The binder covers a surface of a Bacteroidota DUF5017 domain-containing protein that is built mostly from loops, with some strand and helix. Acidic and basic side chains share this surface with a tyrosine, a proline and an isoleucine. Every structure and outcome here is computed, not measured in a lab.

Target sequence: MKKLIYLFLFAFIASSAFMSCDDDEPSSPFKTVMLGAQENTTIDGFYSINLDKTYTLVEAAANQATIDLFCYYDGDKNKMTLTSPGANIAGVFTGDNAPENWEIQDTTYFHQLESTVLSVEQFDALTAVSPIETYYSEVDPKRKAKELAVDDLYAFITEDNYYGIFKVVSVIEGATGSVEFKYIIKK

Starting minibinder, 63 residues: QLDANLSAEQIRQLAAMLKQMTKQEGKNDDGPNATPEQRQLRRELRRFLKRAMRRQREQAAQQ

Structure prediction before any mutation:
Amino acid sequence: MKKLIYLFLFAFIASSAFMSCDDDEPSSPFKTVMLGAQENTTIDGFYSINLDKTYTLVEAAANQATIDLFCYYDGDKNKMTLTSPGANIAGVFTGDNAPENWEIQDTTYFHQLESTVLSVEQFDALTAVSPIETYYSEVDPKRKAKELAVDDLYAFITEDNYYGIFKVVSVIEGATGSVEFKYIIKK
Amino acid sequence: QLDANLSAEQIRQLAAMLKQMTKQEGKNDDGPNATPEQRQLRRELRRFLKRAMRRQREQAAQQ
């Protein structure tokens, strides 16, 4: 009886120790996020870069000051968009919590990168010390990243002056669809 | 850095001004862009607004 209990406890401790050993791995400088469009009820549509947290519409409206971007489906173009609250999107969300009704509409600006400026391979090779801020341009930045396709690259700047680059990883068109993106940020 | 205490009315006025500036820029994605300097100023004013609103909430919670 006592020997069997000790062997069982030893197996638990050993399993925990193996899981703890992975905590020393260097973290990737990238994050990957999936956001749902306006009618998606299983995937949150709103995101805080600073907190690395997704929000539902109701939650985002209660936390307006930290929301950097959200996803929506453009039905006229049958295309997905990542947008800032500062784009003041109207007619997509309904009710008092719609972003057009927010008191605080933080603005993220986007600049699409052509493959001659940064390729997907060069993006995936970026590190925490890469000069990623040099890819953002103050010439005609947009408040939306429209008509998203897999492997599209955008440089961006947040309301808090955080520079970043994102790559589109997956796209499911539709008001119940989603966009998945991988990004690196310099705070 | 702006560090003045604002009244509740002044906070509401600043928020309305910043929302109107944002709304004007959002009418057309290809419409007139603010200059880099104007965008930076707006970011500083919005950060100031957020600080002022946080102070207001903290004062209300002490009542």
């Amino acid at each position: 009886m006592k020997k069997l209990i000790y062997l069982f406890l030893f197996a638990f401790i050993a399993s925990s120790a193996f899981m703890s050993c992975d905590d020393d791995e260097p973290s990737s400088p990238f994050k990957t996020v999936m956001l749902g469009a306006q009618e998606n009820t299983t995937i949150d549509g709103f995101y805080s870069i600073n907190l690395d947290k997704t929000y539902t519409l109701v939650e985002a409206a209660a936390n307006q000051a930290t929301i950097d971007l959200f996803c929506y489906y453009d039905g006229d173009k049958n295309k997905m968009t990542l947008t800032s609250p500062g784009a003041n999107i109207a007619g997509v969300f309904t009710g008092d919590n719609a972003p057009e009704n927010w008191e605080i509409q933080d603005t993220t600006y986007f600049h699409q990168l052509e493959s001659t400026v940064l390729s997907v391979e060069q993006f995936d090779a970026l590190t925490a010390v890469s000069p990623i801020e040099t890819y953002y341009s103050e010439v005609d930045p947009k408040r939306k990243a429209k008509e998203l396709a897999v492997d599209d690259l955008y440089a961006f700047i947040t309301e808090d002056n955080y520079y970043g680059i994102f790559k589109v990883v997956s796209v499911i068109e539709g008001a119940t669809g989603s966009v998945e993106f991988k990004y690196i940020i310099k705070k | 850095q702006l560090d003045a205490n604002l009244s509740a009315e002044q906070i509401r006025q600043l928020a309305a001004m910043l929302k109107q500036m944002t709304k004007q820029e959002g009418k057309n994605d290809d419409g007139p862009n603010a200059t880099p300097e104007q965008r930076q100023l707006r970011r500083e004013l919005r950060r100031f607004l957020k600080r002022a609103m946080r102070r207001q909430r903290e004062q209300a919670a002490q009542q």

The binder meets the target with two helices and the loop between them. Each variant is compared with the parent sequence, meaning the best design up to that point.

## Variant 1: R46N

The sequence containing R46N is predicted to bind more tightly. In helix 2, the arginine lies against target D106 and E159 and forms a salt bridge with E159. Asparagine hydrogen-bonds to both, so a short polar group may suit this acidic pair better than a long charged one. R46N is carried forward.

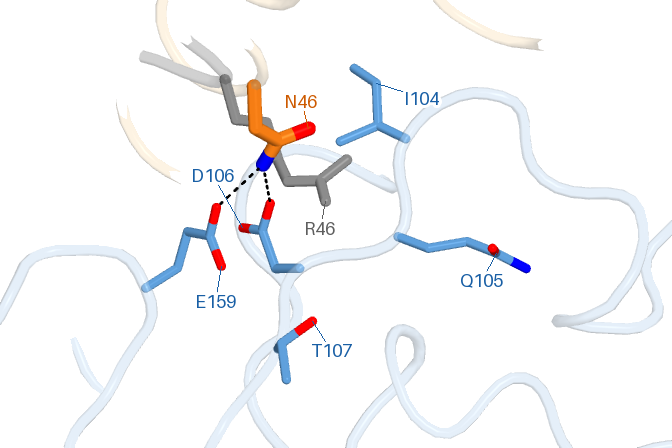
R46N, with the old side chain in gray, the new one in orange, and target residues including D106 and E159 in blue. Only one of the repeated predictions is pictured each time, with dashes for its possible hydrogen bonds; the description keeps to bonds found in a majority of the models.

## Variant 2: N46K

For N46K, the computed verdict is a severely impaired binder. Lysine replaces the amide that bonds to target D106 and E159, and no reliable bound arrangement emerges. Positive charge alone apparently does not satisfy this site.

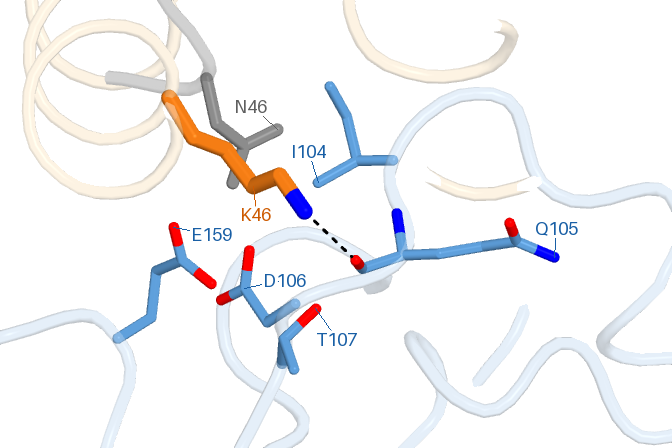
N46K beside target I104, D106 and E159.

## Variant 3: K50W

With K50W, predicted binding deteriorates sharply. This helix 2 lysine forms a salt bridge with target D106 and a hydrogen bond to the backbone of target A65. The variant cannot be placed with confidence, plausibly because a bulky neutral ring is a poor substitute for that charged tip.

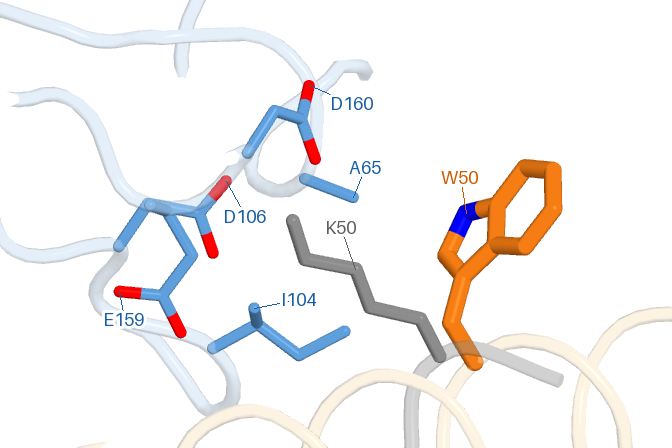
K50W with target A65, I104 and D106.

## Variant 4: G26E

G26E, in the binder's loop, has a neutral influence on modelled binding. Glycine only grazes target R143, and glutamate finds no lasting partner. Binder T22 gains hydrogen bonding to target N88 without a net benefit, so the parent sequence stays.

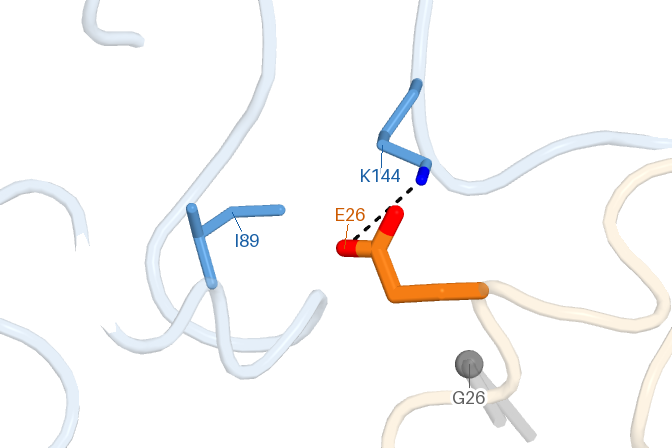
G26E near target I89 and K144, with the old binder superimposed on the new pose.

## Variant 5: G31R and P32V

The sequence containing G31R and P32V is expected to bind more tightly. Neither original loop residue has a steady target contact. V32 now nestles against target Y109, P141 and K142, while R31 just brushes K142. Nonpolar packing by valine is a plausible explanation, though neither substitution is tested alone. Both are carried forward.

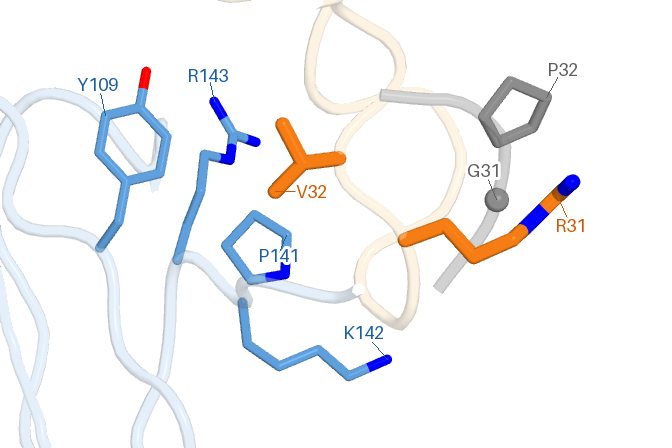
G31R and P32V with target Y109, P141 and K142, with the old binder superimposed on the new pose.

## Variant 6: R54K

For R54K, the prediction is an equivalent binder. Neither side chain at this helix 2 position engages the target consistently, which probably explains the indifference. The parent sequence keeps R54.

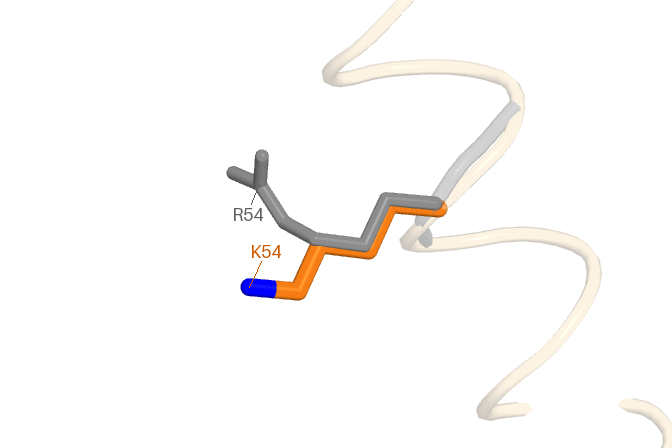
R54K, with no target residue near enough to draw.

## Variant 7: E25V and P36R

With E25V and P36R, computed binding deteriorates. E25, in helix 1, hydrogen-bonds to target Y109 and pairs with the charge of target R143. Valine touches both but can make neither bond. In helix 2, P36 rests on target E138, which arginine hardly contacts. Either loss could be responsible, and neither substitution is kept.

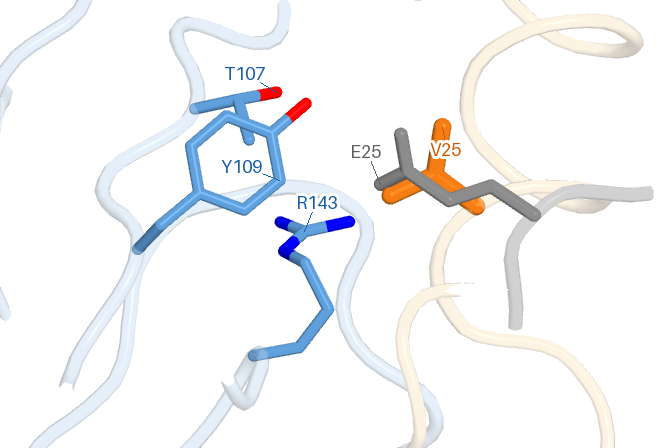
E25V with target T107, Y109 and R143.

## Variant 8: K19A and R47A

Together, K19A and R47A have a neutral influence on predicted binding. Helix 1 gives up the hydrogen bonds from K19 to the backbone of target E100 and W102, and helix 2 loses the one from R47 to the backbone of target E159. Such bonds may add little when water can take their place. The parent sequence is unchanged.

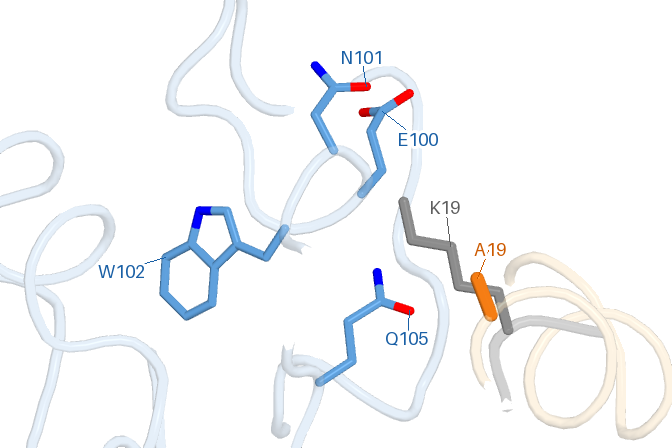
K19A with target E100, W102 and Q105.

## Variant 9: N46Y

The sequence containing N46Y is predicted to bind far more loosely. Tyrosine leans on target I104 and E159 and bonds to the backbone of target Q105, but the hydrogen bonds to target D106 and E159 disappear. Contacts in helix 1 and the loop also shift, suggesting that the ring unsettles how the binder sits. N46 stays.

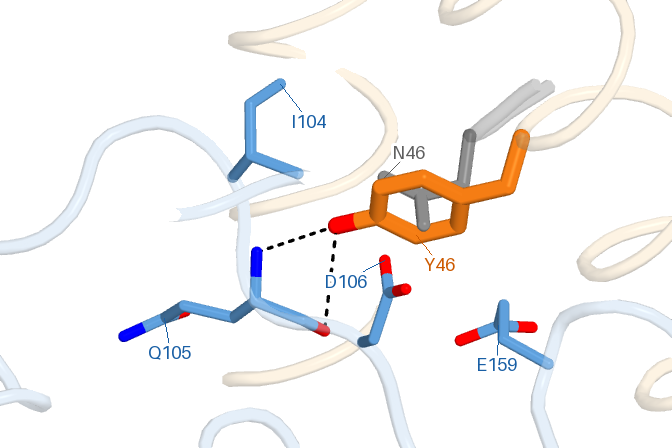
N46Y with target I104, Q105, D106 and E159.

## Variant 10: G26Q and R42E

For G26Q with R42E, the modelled verdict is a greatly impaired binder. Q26 goes well beyond glycine's faint contact, reaching target G86, A87, N88 and R143. In helix 2, position 42 switches its salt bridge from target E159 to target R143, and elsewhere binder E25 lets go of target Y109. Reversing the charge near E159 may be the problem, but the two effects cannot be separated. Both substitutions are dropped.

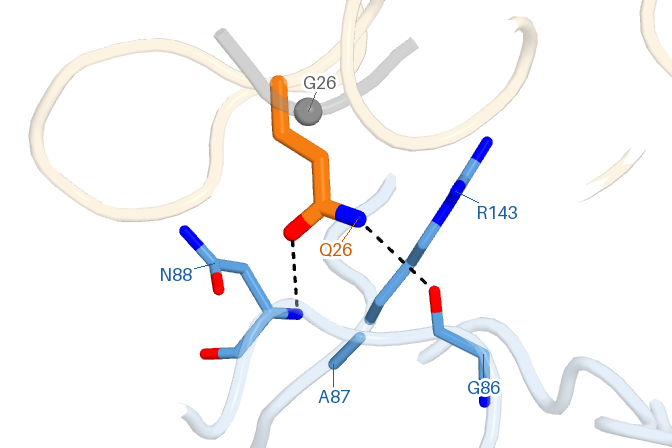
G26Q with target G86, A87, N88 and R143.

## Variant 11: N46S and R47H

With N46S and R47H, predicted binding holds steady. Serine retains the hydrogen bond to target E159, though not the one to D106. Histidine preserves arginine's bond to the E159 backbone and also touches target D160. This fits a preference for small polar residues at binder position 46, but the parent sequence stands.

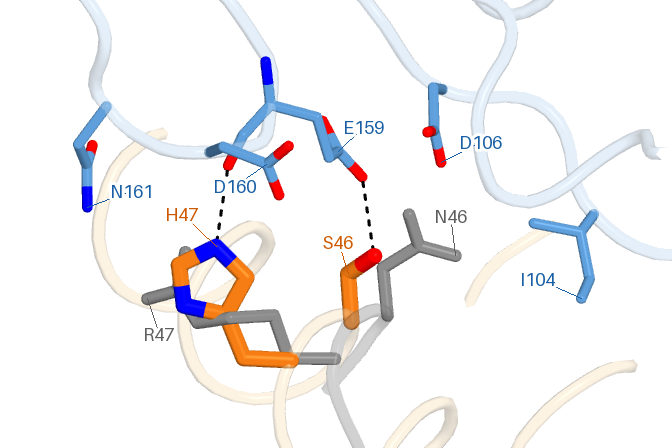
N46S and R47H with target D106, E159 and D160.

## Variant 12: E25D and D30E

E25D with D30E is neutral for computed binding. The shorter D25 loses its contacts with target Y109 and trades a salt bridge to target R143 for a backbone hydrogen bond. In the loop, E30 keeps the salt bridge to target K146 but loses a backbone bond to target K142. The contacts do not clearly explain why this costs so little. Neither substitution is adopted.

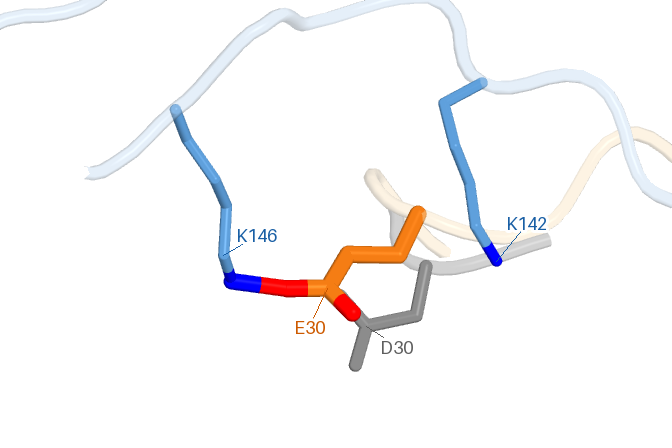
D30E with target K142 and K146.

## Variant 13: R42T and R43K

The sequence containing R42T and R43K is expected to bind much more loosely. Threonine forfeits the salt bridge to target E159 and only skims target T107. Next to it in helix 2, K43 maintains arginine's contacts with target E159 and N161 and adds Y109 and T158. Suspicion again falls on losing R42, although it is never changed alone. Both arginines stay.

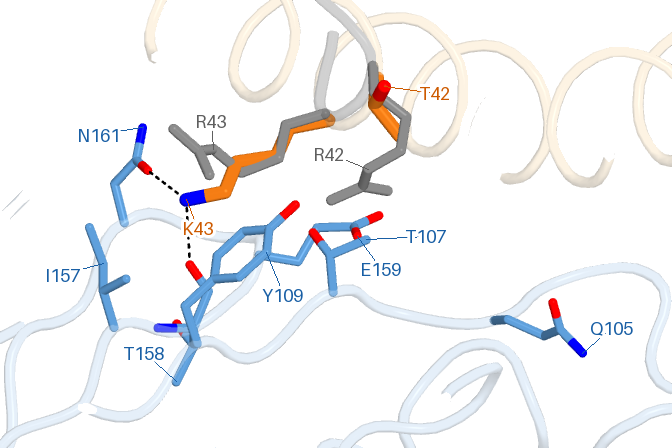
R42T and R43K with target T107, Y109, E159 and N161.

## Variant 14: R39Y and M53R

For R39Y with M53R, both in helix 2, the prediction is an improved binder. Y39 replaces a salt bridge to target E138 with a hydrogen bond and extends the packing from target Y109 to P141. R53 exchanges methionine's packing against target E103 and I104 for a salt bridge with E103. A ring among rings and a base beside an acid could each contribute. Both are carried forward.

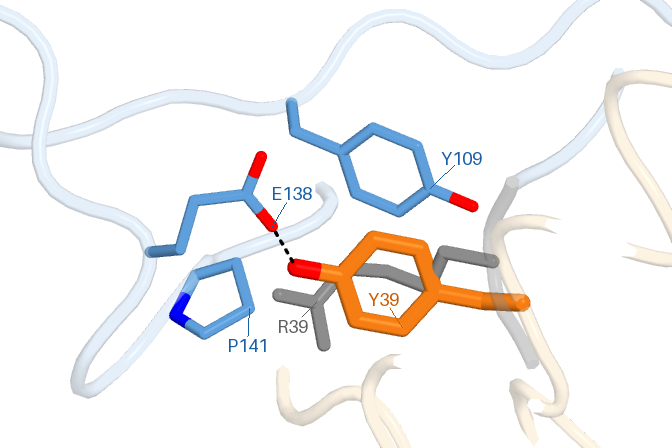
R39Y with target Y109, E138 and P141.

## Variant 15: D29R and K50Y

With D29R and K50Y, modelled binding deteriorates drastically. In the parent sequence, loop residue D29 forms salt bridges with target K144 and K146, and K50 does so with target D106 and D160. The variant yields no trustworthy complex, probably because it gives up charge matching at these sites. Neither substitution is kept.

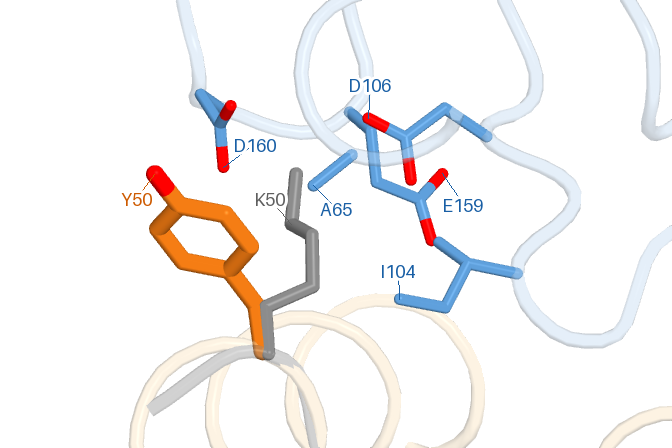
K50Y with target A65, D106 and D160, with the variant superimposed on the earlier design's pose.

## The resulting design

The best design carries G31R, P32V, R39Y, N46 in place of R46, and M53R. It is predicted to bind far better than the starting sequence, and its interface is modelled with confidence.

Final sequence: QLDANLSAEQIRQLAAMLKQMTKQEGKNDDRVNATPEQYQLRRELNRFLKRARRRQREQAAQQ

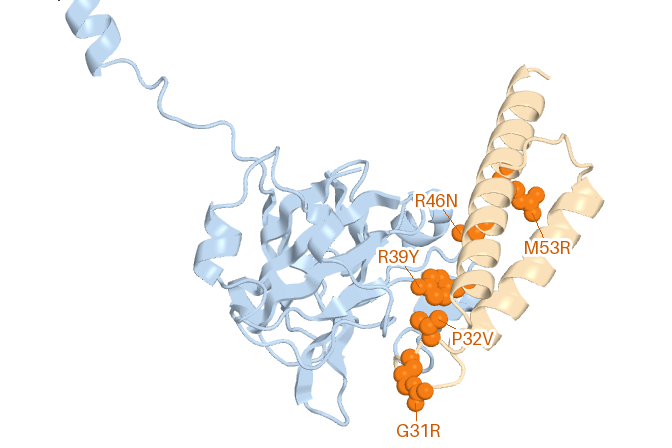
The whole final complex, with the target in pale blue, the binder in pale orange, and side chains that differ from the start as orange spheres.

Against the acidic patch of target D106, E159 and D160, the predictions favor a short hydrogen-bonding residue at binder position 46, lysine at 50 and, less certainly, arginine at 42. Around target Y109 and P141 they favor packing from valine at 32 and tyrosine at 39, and beside target E103 an arginine at 53, although all of these come from paired substitutions. Acidic loop residues at 29 and 30 complement target K144 and K146. Binder positions 19, 47 and 54 appear tolerant of the changes tried.

The predictions argue against lysine or tyrosine at 46 and tryptophan at 50. On the weaker evidence of paired substitutions, they also discourage tyrosine at 50, reversing the charge at 29, removing the positive charge at 42, and combining valine at 25 with arginine at 36.